# Substitutions in an antibody Fv against an ExbD/TolR family protein

The target is an ExbD/TolR family protein from Asticcacaulis.

Target sequence: MTYKNATVIASIAVAFLHPPVATARTDPPAAVAIDVTIVVRVVDAKTVRVDDQDVAIGDLRTVLATQQGTAATRQTRILLAVSPQTPYDDFMAVLKQIQAWGYVRIALVRDDR

Starting Fv, numbered sequentially along each chain: VH: EVQLVESGGGLIQPGGSLRLSCAASGFTFSDYRMSWVRQAPGKGLEWVSVILQRGRTYYADSVKGRFTISRDNSKNTLYLQMSSLRAEDTAVYYCARFRFFTDQYWGQGTMVTVSS VL: DIQMTQSPFTLSASVGDRVTITCRASQSVLNALNWYQQKPGKAPKLLIYAASNLQSGVPSRFSGSESGTDFTLTISSLQPEDFATYYCQQNLNLRFTFGQGTKVEIK

Predicted structure:
């Protein structure tokens, strides 16, 4: 039905800070690329909610980067939760900001809260 | 029950003017954005215009400058003032209430025929 | 404006057939895509919202899917009451747009 507080699969693997240049070793260190999903609930044009915490739009980029970890921005899935009552301008302001940061895997989900 | 009832359609000559009305009931009209969608005979659906709760308006390029959407919240009524009508404006005009997801209500439509 | 290109324009099918209708958006609309059914003389009826979610009261033989900007409505086993015209509609922005429609006809 609708999404509630969808859980982001936390990635894990200890990051190796090495460059992508081939280093000869058995393959352990590269964190397995994890397909990260982050739920962002629209509260208004200036405030969203992530993990049940209010986040100002000015802090959201940092919050998203922390949650995505080593996942590439273009591979990170954002579920943008809106309710039927959400004003269009508030939704569009948040959407445009997330897109401007390079997120491309975005889907709308119904927020029934 | 939500009801949307359009009226004011009819036969008009090219260059003429006509005002459509949509009477709304069964909901708090002022809380909703309202839209007009039209359908020419035997053709598909075409968005015409929307007015937001606070009065901001948007129009399809094909009607911009000729049509004006408005609302009177005290009368629970949506309007479409059409001017400089053309044969291509001939259509059934639907009043619609849309929100995100499943909140989709349509009137039954009113026919506008623009013909010499 | 976002163009919605729907195909086929007309589809002839028999009761029991699996029917597939496609819609392509000219740019990303996320999953903000609805499918409507319209019968002659009636206003459109919502079948699918947000690309893949079935509207309440709509039979489970209807389903929707997406891949990028391509969207598909599937009727798994066509019934006599399903002969109608189907429209996709993007509703990402307030200037929402419809596909041209697909008329599903008997035979």
């Amino acid at each position: 039905m609708t999404y509630k507080n969808a859980t982001v699969i936390a990635s894990i693997a200890v990051a190796f800070l090495h460059p992508p240049v081939a280093t000869a070793r058995t393959d352990p260190p590269a964190a397995v690329a994890i397909d990260v999903t982050i739920v962002v609930r629209v509260v208004d044009a200036k405030t969203v909610r992530v993990d049940d915490q209010d986040v100002a739009i000015g802090d959201l980029r940092t919050v998203l980067a922390t949650q995505q970890g080593t996942a590439a921005t273009r591979q990170t899935r954002i579920l943008l939760a809106v309710s039927p009552q959400t004003p269009y301008d508030d939704f569009m302001a948040v959407l445009k900001q997330i897109q401007a940061w390079g997120y491309v895997r975005i889907a709308l989900v119904r927020d029934d809260r | 029950e939500v009801q949307l009832v359009e009226s004011g359609g009819g036969l008009i000559q090219p260059g003429g003017s006509l005002r459509l009305s949509c009477a709304a009931s069964g909901f708090t009209f002022s809380d909703y954005r309202m839209s007009w969608v039209r359908q020419a005979p035997g053709k598909g659906l075409e968005w015409v215009s929307v007015i937001l709760q606070r009065g901001r308006t948007y129009y399809a390029d094909s009607v911009k400058g000729r049509f004006t959407i408005s609302r009177d919240n005290s009368k629970n009524t949506l309007y479409l003032q059409m001017s400089s009508l053309r044969a291509e404006d001939t259509a059934v005009y639907y009043c619609a209430r849309f929100r995100f997801f499943t909140d989709q209500y349509w009137g039954q439509g009113t026919m506008v025929t623009v013909s010499s | 404006d976002i163009q919605m290109t729907q195909s086929p324009f007309t589809l002839s099918a028999s009761v029991g057939d699996r029917v597939t209708i496609t819609c392509r958006a000219s740019q990303s609309v996320l999953n903000a895509l609805n499918w409507y059914q319209q019968k002659p003389g009636k206003a459109p009826k919502l079948l699918i919202y947000a690309a893949s979610n079935l509207q309440s009261g709509v039979p489970s033989r209807f389903s929707g899917s997406e891949s990028g900007t391509d969207f598909t409505l599937t009727i798994s086993s066509l019934q006599p009451e399903d002969f109608a015209t189907y429209y996709c509609q993007q509703n990402l922005n307030l200037r929402f747009t419809f596909g041209q429609g697909t008329k599903v006809e008997i035979k």

All structures and binding effects are computational predictions, not measurements.

## 1. VH Arg99→Asn

VH Arg99→Asn is predicted to bind far better than the starting Fv. In CDR-H3, arginine lies against target Pro84 and Gln85, whereas asparagine touches Pro84 and hydrogen-bonds to its backbone. The pose shifts, bringing VH Leu52 onto target Tyr88 and VH Gln53 and Arg54 onto Pro87. The shorter side chain may let CDR-H2 settle against this loop. This variant becomes the template.

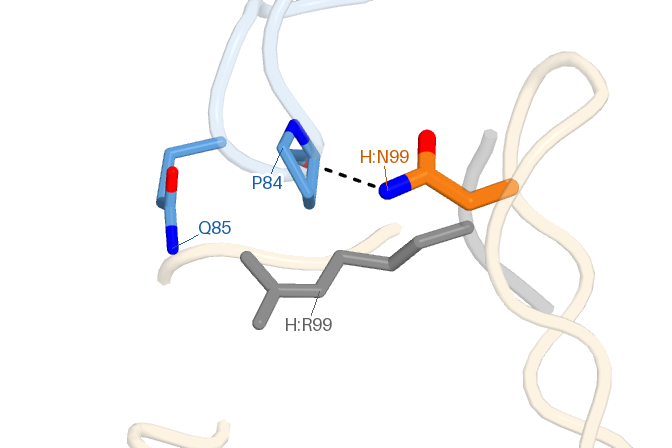
VH Arg99→Asn near target Pro84 and Gln85, with the old side chain gray, the new one orange and target residues blue. Throughout, dashed lines are the polar contacts of just the one model drawn; only those that persist from model to model count as bonds in the text.

## 2. VH Phe101→Leu + VL Leu94→Ile

This pair is predicted to improve binding. Leucine in CDR-H3 keeps the phenylalanine's contacts with target Val82, Leu108, Val109 and Arg110, so a smaller hydrophobic group appears sufficient on these strands. In CDR-L3, isoleucine stays against target Tyr88 and adds a hydrogen bond to it through its own backbone, while VL Leu30 loses target Leu108. The two contributions cannot be separated, and both substitutions enter the template.

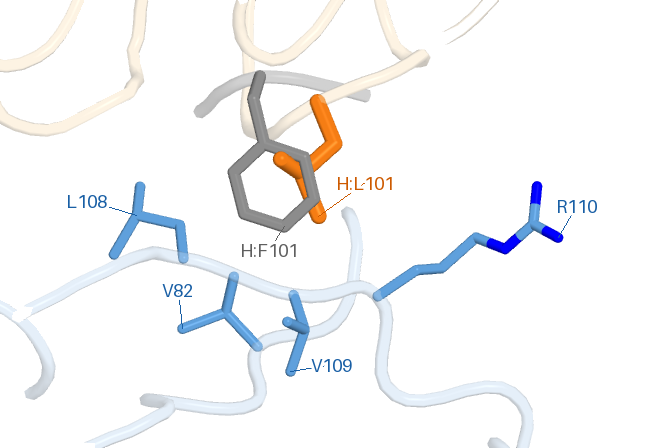
VH Phe101→Leu with target Val82, Leu108, Val109 and Arg110.

## 3. VH Thr102→Asp + VL Ala32→Met + VL Leu92→Phe

The triple variant is predicted to bind better than the template. Aspartate in CDR-H3 turns a marginal contact with target Arg110 into a salt bridge. In CDR-L1, methionine reaches target Phe91 and Leu108, where alanine only grazes Leu108. VL residue 92 moves from target Phe91 to Leu95, keeping its backbone hydrogen bond to Tyr88.

VH Phe100 also gains target Leu108 and Pro84, including a backbone hydrogen bond to the proline, although several other VH contacts with Pro84 and Gln85 lapse. Charge pairing and fuller hydrophobic packing plausibly share the credit. All three substitutions are carried forward.

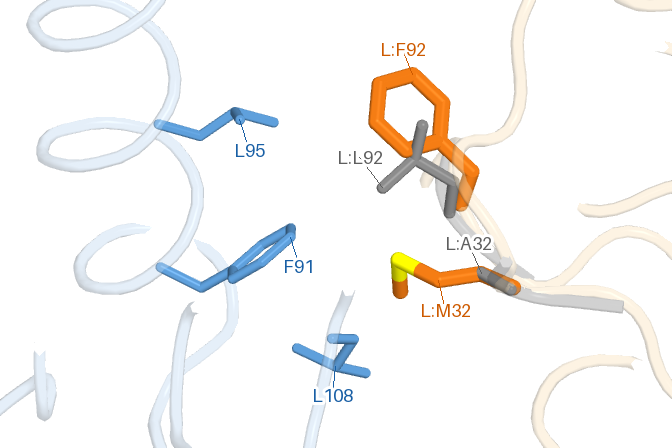
VL Leu92→Phe and VL Ala32→Met with target Phe91, Leu95 and Leu108.

## 4. VL Asn31→Thr

VL Asn31→Thr is predicted to impair binding. The CDR-L1 asparagine rests on target Ala107 and Leu108 and hydrogen-bonds to the Leu108 backbone; threonine makes no stable contact. Its shorter, branched side chain probably cannot reach the strand backbone as the amide does. The template is retained.

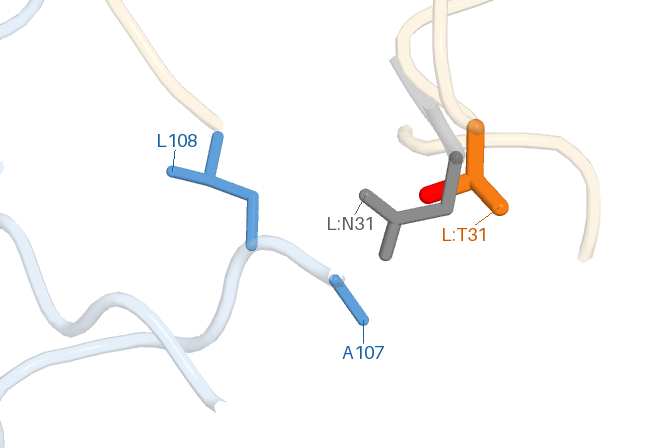
VL Asn31→Thr beside target Ala107 and Leu108.

## 5. VH Phe100→Val + VL Asn93→Lys

Together these substitutions are predicted to bind much worse. The CDR-H3 phenylalanine spans target Val82, Pro84, Thr86, Tyr88, Phe91 and Leu108. Valine keeps only Tyr88, Phe91 and Leu108, and the backbone hydrogen bond to Pro84 disappears. VL residue 93 only brushes target Tyr88 in either form, making the lost ring the likelier cause. Neither substitution is kept.

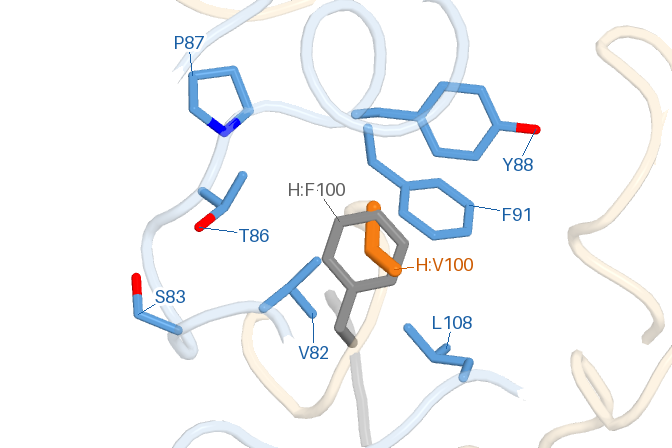
VH Phe100→Val among target Val82, Thr86, Tyr88, Phe91 and Leu108.

## 6. VH Phe100→Val + VL Ile94→Val

This combination is predicted to impair binding severely. VL Val94 preserves the isoleucine's packing and backbone hydrogen bond with target Tyr88, but VH Val100 holds only Tyr88 and Phe91. VH Gln53 also loses its bond to the target Gln85 backbone. Two large losses sharing Phe100→Val suggest that valine underfills this hydrophobic site. The template stands.

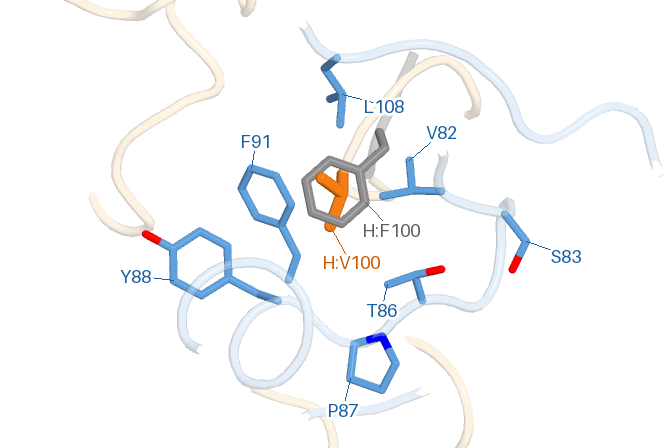
VH Phe100→Val and the target surface around Val82, Tyr88, Phe91 and Leu108.

## 7. VH Arg33→Thr + VH Leu101→Phe

The variant is predicted to bind far worse. In CDR-H1, arginine lies against target Tyr88, which threonine scarcely reaches. Phenylalanine contacts the same strand residues as leucine. VL Asn91 and Phe96 gain contacts with target Tyr88, but the hydrogen bonds from VH Gln53 to target Gln85 and from VH Phe100 to target Pro84 are lost. A loosened hold on that loop may explain the result, and the template is unchanged.

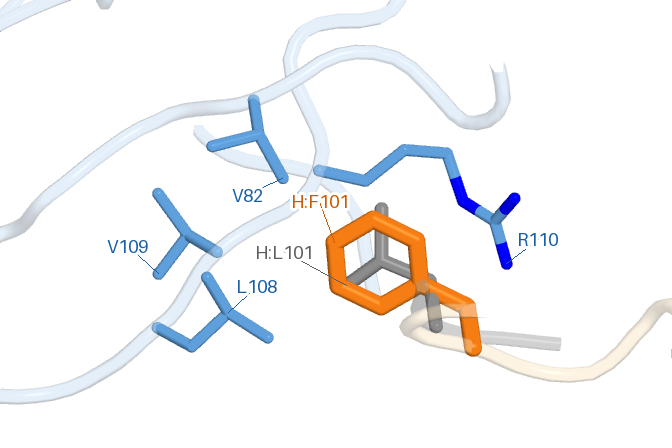
VH Leu101→Phe against target Val82, Leu108, Val109 and Arg110.

## 8. VH Arg54→Phe + VH Asn99→Tyr

These substitutions are predicted to impair binding greatly. The CDR-H2 arginine contacts target Pro87 and forms a salt bridge with Asp90; uncharged phenylalanine does neither. Tyrosine improves on the asparagine's now marginal contact, touching target Pro84 and Thr86 and hydrogen-bonding to the Thr86 backbone. However, VH Gln53 loses target Gln85 and Pro87, and the detachment of CDR-H2 appears to outweigh that gain. Both substitutions are discarded.

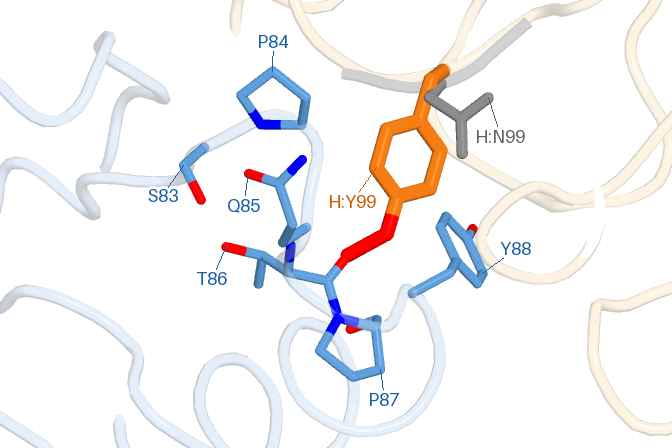
VH Asn99→Tyr along target residues Ser83 to Tyr88.

## 9. VH Gln53→Trp + VL Tyr49→Trp

The double tryptophan variant is predicted to bind much worse. In CDR-H2, tryptophan loses the glutamine's hydrogen bond to the target Gln85 backbone and its packing on Pro87. Neighboring VH Arg54 also releases target Pro87 and Asp90, suggesting that the bulky ring fits poorly here. The VL framework tryptophan contacts target Arg110 more fully than tyrosine, apparently without compensating. The template stays.

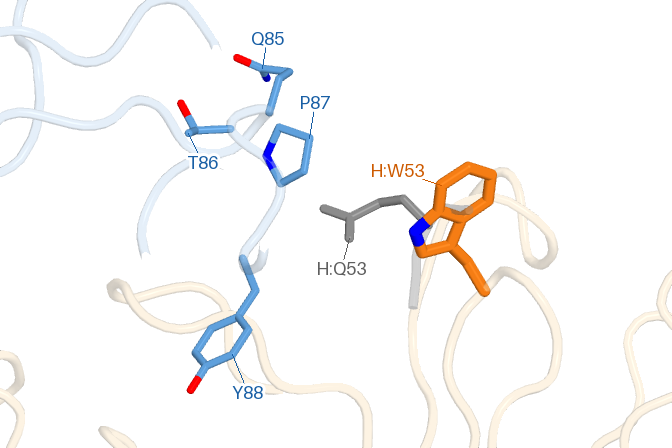
VH Gln53→Trp near target Gln85, Thr86, Pro87 and Tyr88.

## 10. VH Leu101→Phe + VL Gln55→Lys

This pair is predicted to bind worse. Phenylalanine keeps the leucine's strand contacts and adds target Pro84, while CDR-L2 residue 55 has no steady contact as glutamine or lysine. The contacts do not explain the decline, though its direction agrees with variants 2 and 7, where the design with VH Leu101 also fares better. Neither change is adopted.

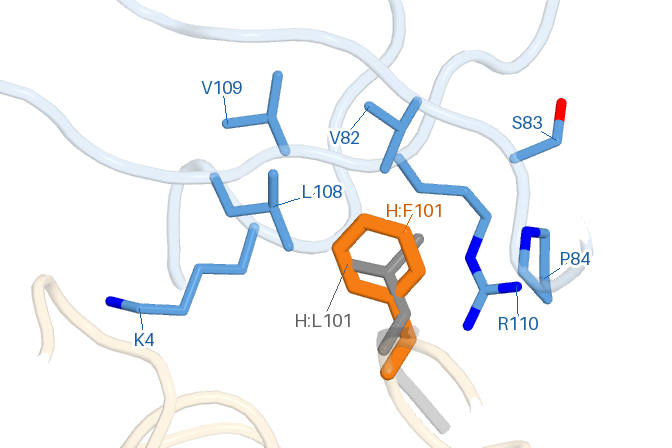
VH Leu101→Phe with target Val82, Pro84, Leu108, Val109 and Arg110.

## 11. VH Arg54→Tyr + VH Asn99→Val + VH Leu101→Gln

The three substitutions are predicted to impair binding sharply. Tyrosine forfeits the salt bridge to target Asp90 and barely reaches Pro87. Valine contacts target Pro84 more fully than asparagine, but VH Phe100 loses its hydrogen bond there. Glutamine bonds to the target Val82 backbone while giving up Leu108 and Val109, probably a poor trade on a hydrophobic surface. The template is kept.

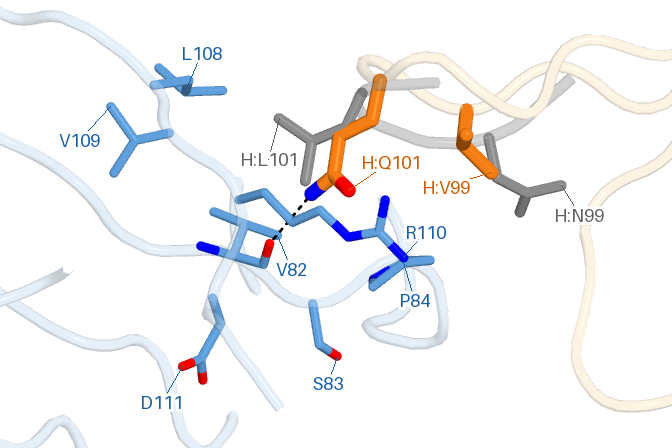
VH Leu101→Gln and VH Asn99→Val near target Val82, Pro84, Leu108 and Arg110.

## 12. VH Gln53→Leu + VL Met32→Phe

This variant is predicted to bind far worse. Its pose is too uncertain for new contacts to be assigned. Leucine lacks the amide with which glutamine can bond to the target Gln85 backbone, and phenylalanine may fit between target Phe91 and Leu108 less readily than flexible methionine. Either could be responsible, and the template remains.

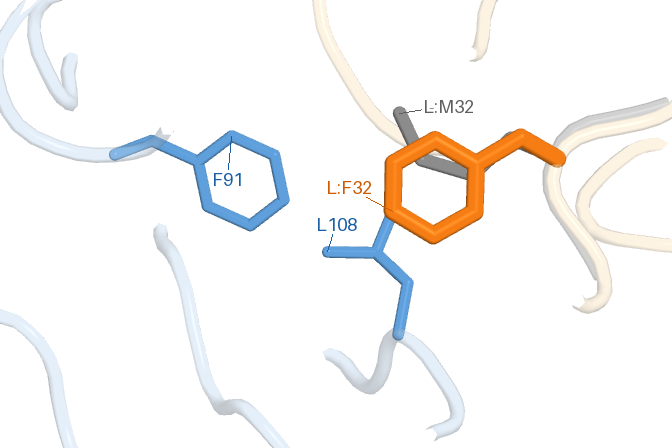
VL Met32→Phe with target Phe91 and Leu108.

## 13. VH Arg33→Asn + VH Arg54→Gly + VL Ile94→Gly

Shortening these three side chains is predicted to impair binding. Asparagine only grazes target Tyr88, and VH Gly54 loses Pro87 and Asp90. VL Gly94 keeps its backbone hydrogen bond to target Tyr88 but no longer packs there. Gains elsewhere, including a salt bridge from VH Arg56 to target Asp89, may soften the loss, though the contacts do not clearly show why it is smaller than in variant 7. The template is retained.

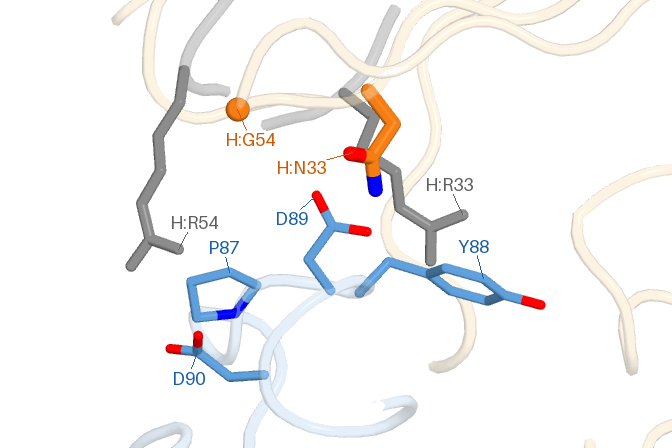
VH Arg54→Gly and VH Arg33→Asn near target Pro87, Tyr88, Asp89 and Asp90.

## 14. VH Arg33→Ile

VH Arg33→Ile alone is predicted to bind much worse. Isoleucine hardly touches target Tyr88. As with threonine and asparagine here, VH Gln53 and Phe100 lose their hydrogen bonds to the target Gln85 and Pro84 backbones. The long arginine, whose charged group suits an aromatic ring, therefore seems to support the surrounding interface as well. It stays in the template.

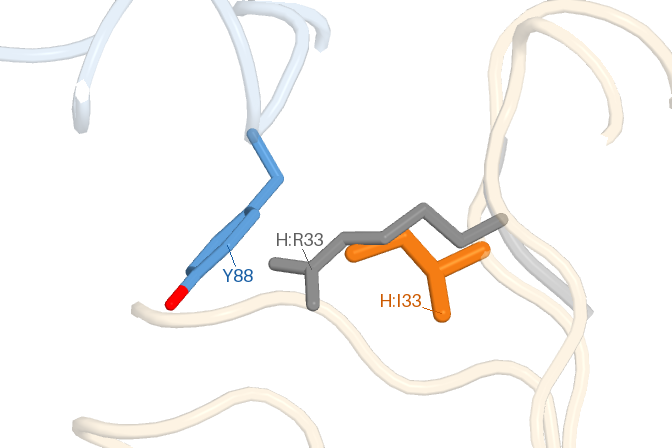
VH Arg33→Ile beside target Tyr88.

## 15. VH Arg54→Lys + VH Leu101→Arg

This pair is predicted to impair binding. Lysine keeps the positive charge but loses target Pro87 and Asp90, suggesting that the arginine's reach and shape matter. Arg101 bonds to the target Val82 backbone but leaves Leu108, Val109 and Arg110. VH Asp102 also loses its salt bridge to target Arg110, possibly disturbed by the added positive charge. The template is unchanged.

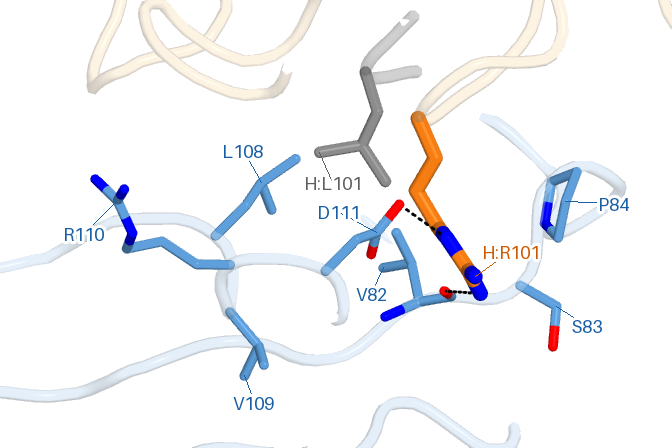
VH Leu101→Arg near target Val82, Pro84, Leu108 and Arg110.

## Final design

Variant 3 is the best overall, with a confidently modelled interface and far better predicted binding than the starting Fv. It carries VH Arg99→Asn + Phe101→Leu + Thr102→Asp and VL Ala32→Met + Leu92→Phe + Leu94→Ile.

Final sequence: VH: EVQLVESGGGLIQPGGSLRLSCAASGFTFSDYRMSWVRQAPGKGLEWVSVILQRGRTYYADSVKGRFTISRDNSKNTLYLQMSSLRAEDTAVYYCARFNFLDDQYWGQGTMVTVSS VL: DIQMTQSPFTLSASVGDRVTITCRASQSVLNMLNWYQQKPGKAPKLLIYAASNLQSGVPSRFSGSESGTDFTLTISSLQPEDFATYYCQQNFNIRFTFGQGTKVEIK

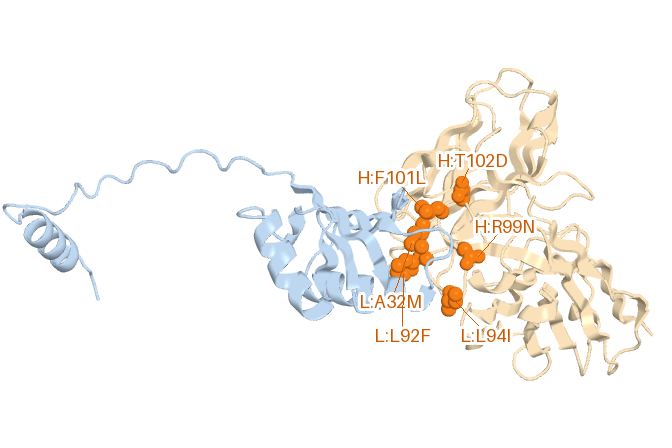
The final complex, with the target pale blue, the binder pale orange and side chains that differ from the start as orange spheres.

## What the predictions favor

The predictions favor hydrophobic coverage of target Val82, Tyr88, Phe91, Leu95 and Leu108. A large aromatic residue at VH 100 is central, flanked by leucine at VH 101 and by VL Met32, Phe92 and Ile94, although these four were each introduced alongside other changes.

Around this core, single substitutions support asparagine over arginine at VH 99, arginine at VH 33 against target Tyr88, and asparagine at VL 31 for the target Leu108 backbone. Combined variants also favor VH Gln53 for the target Gln85 backbone, VH Arg54 opposite target Asp90, and VH Asp102 opposite target Arg110.

The predictions disfavor shrinking VH 33 or 100, placing polar or positively charged residues at VH 101, and replacing VH Gln53 or Arg54 with hydrophobic groups. New contacts gained at the expense of the hold on target Pro84 to Asp90 generally accompany worse predicted binding.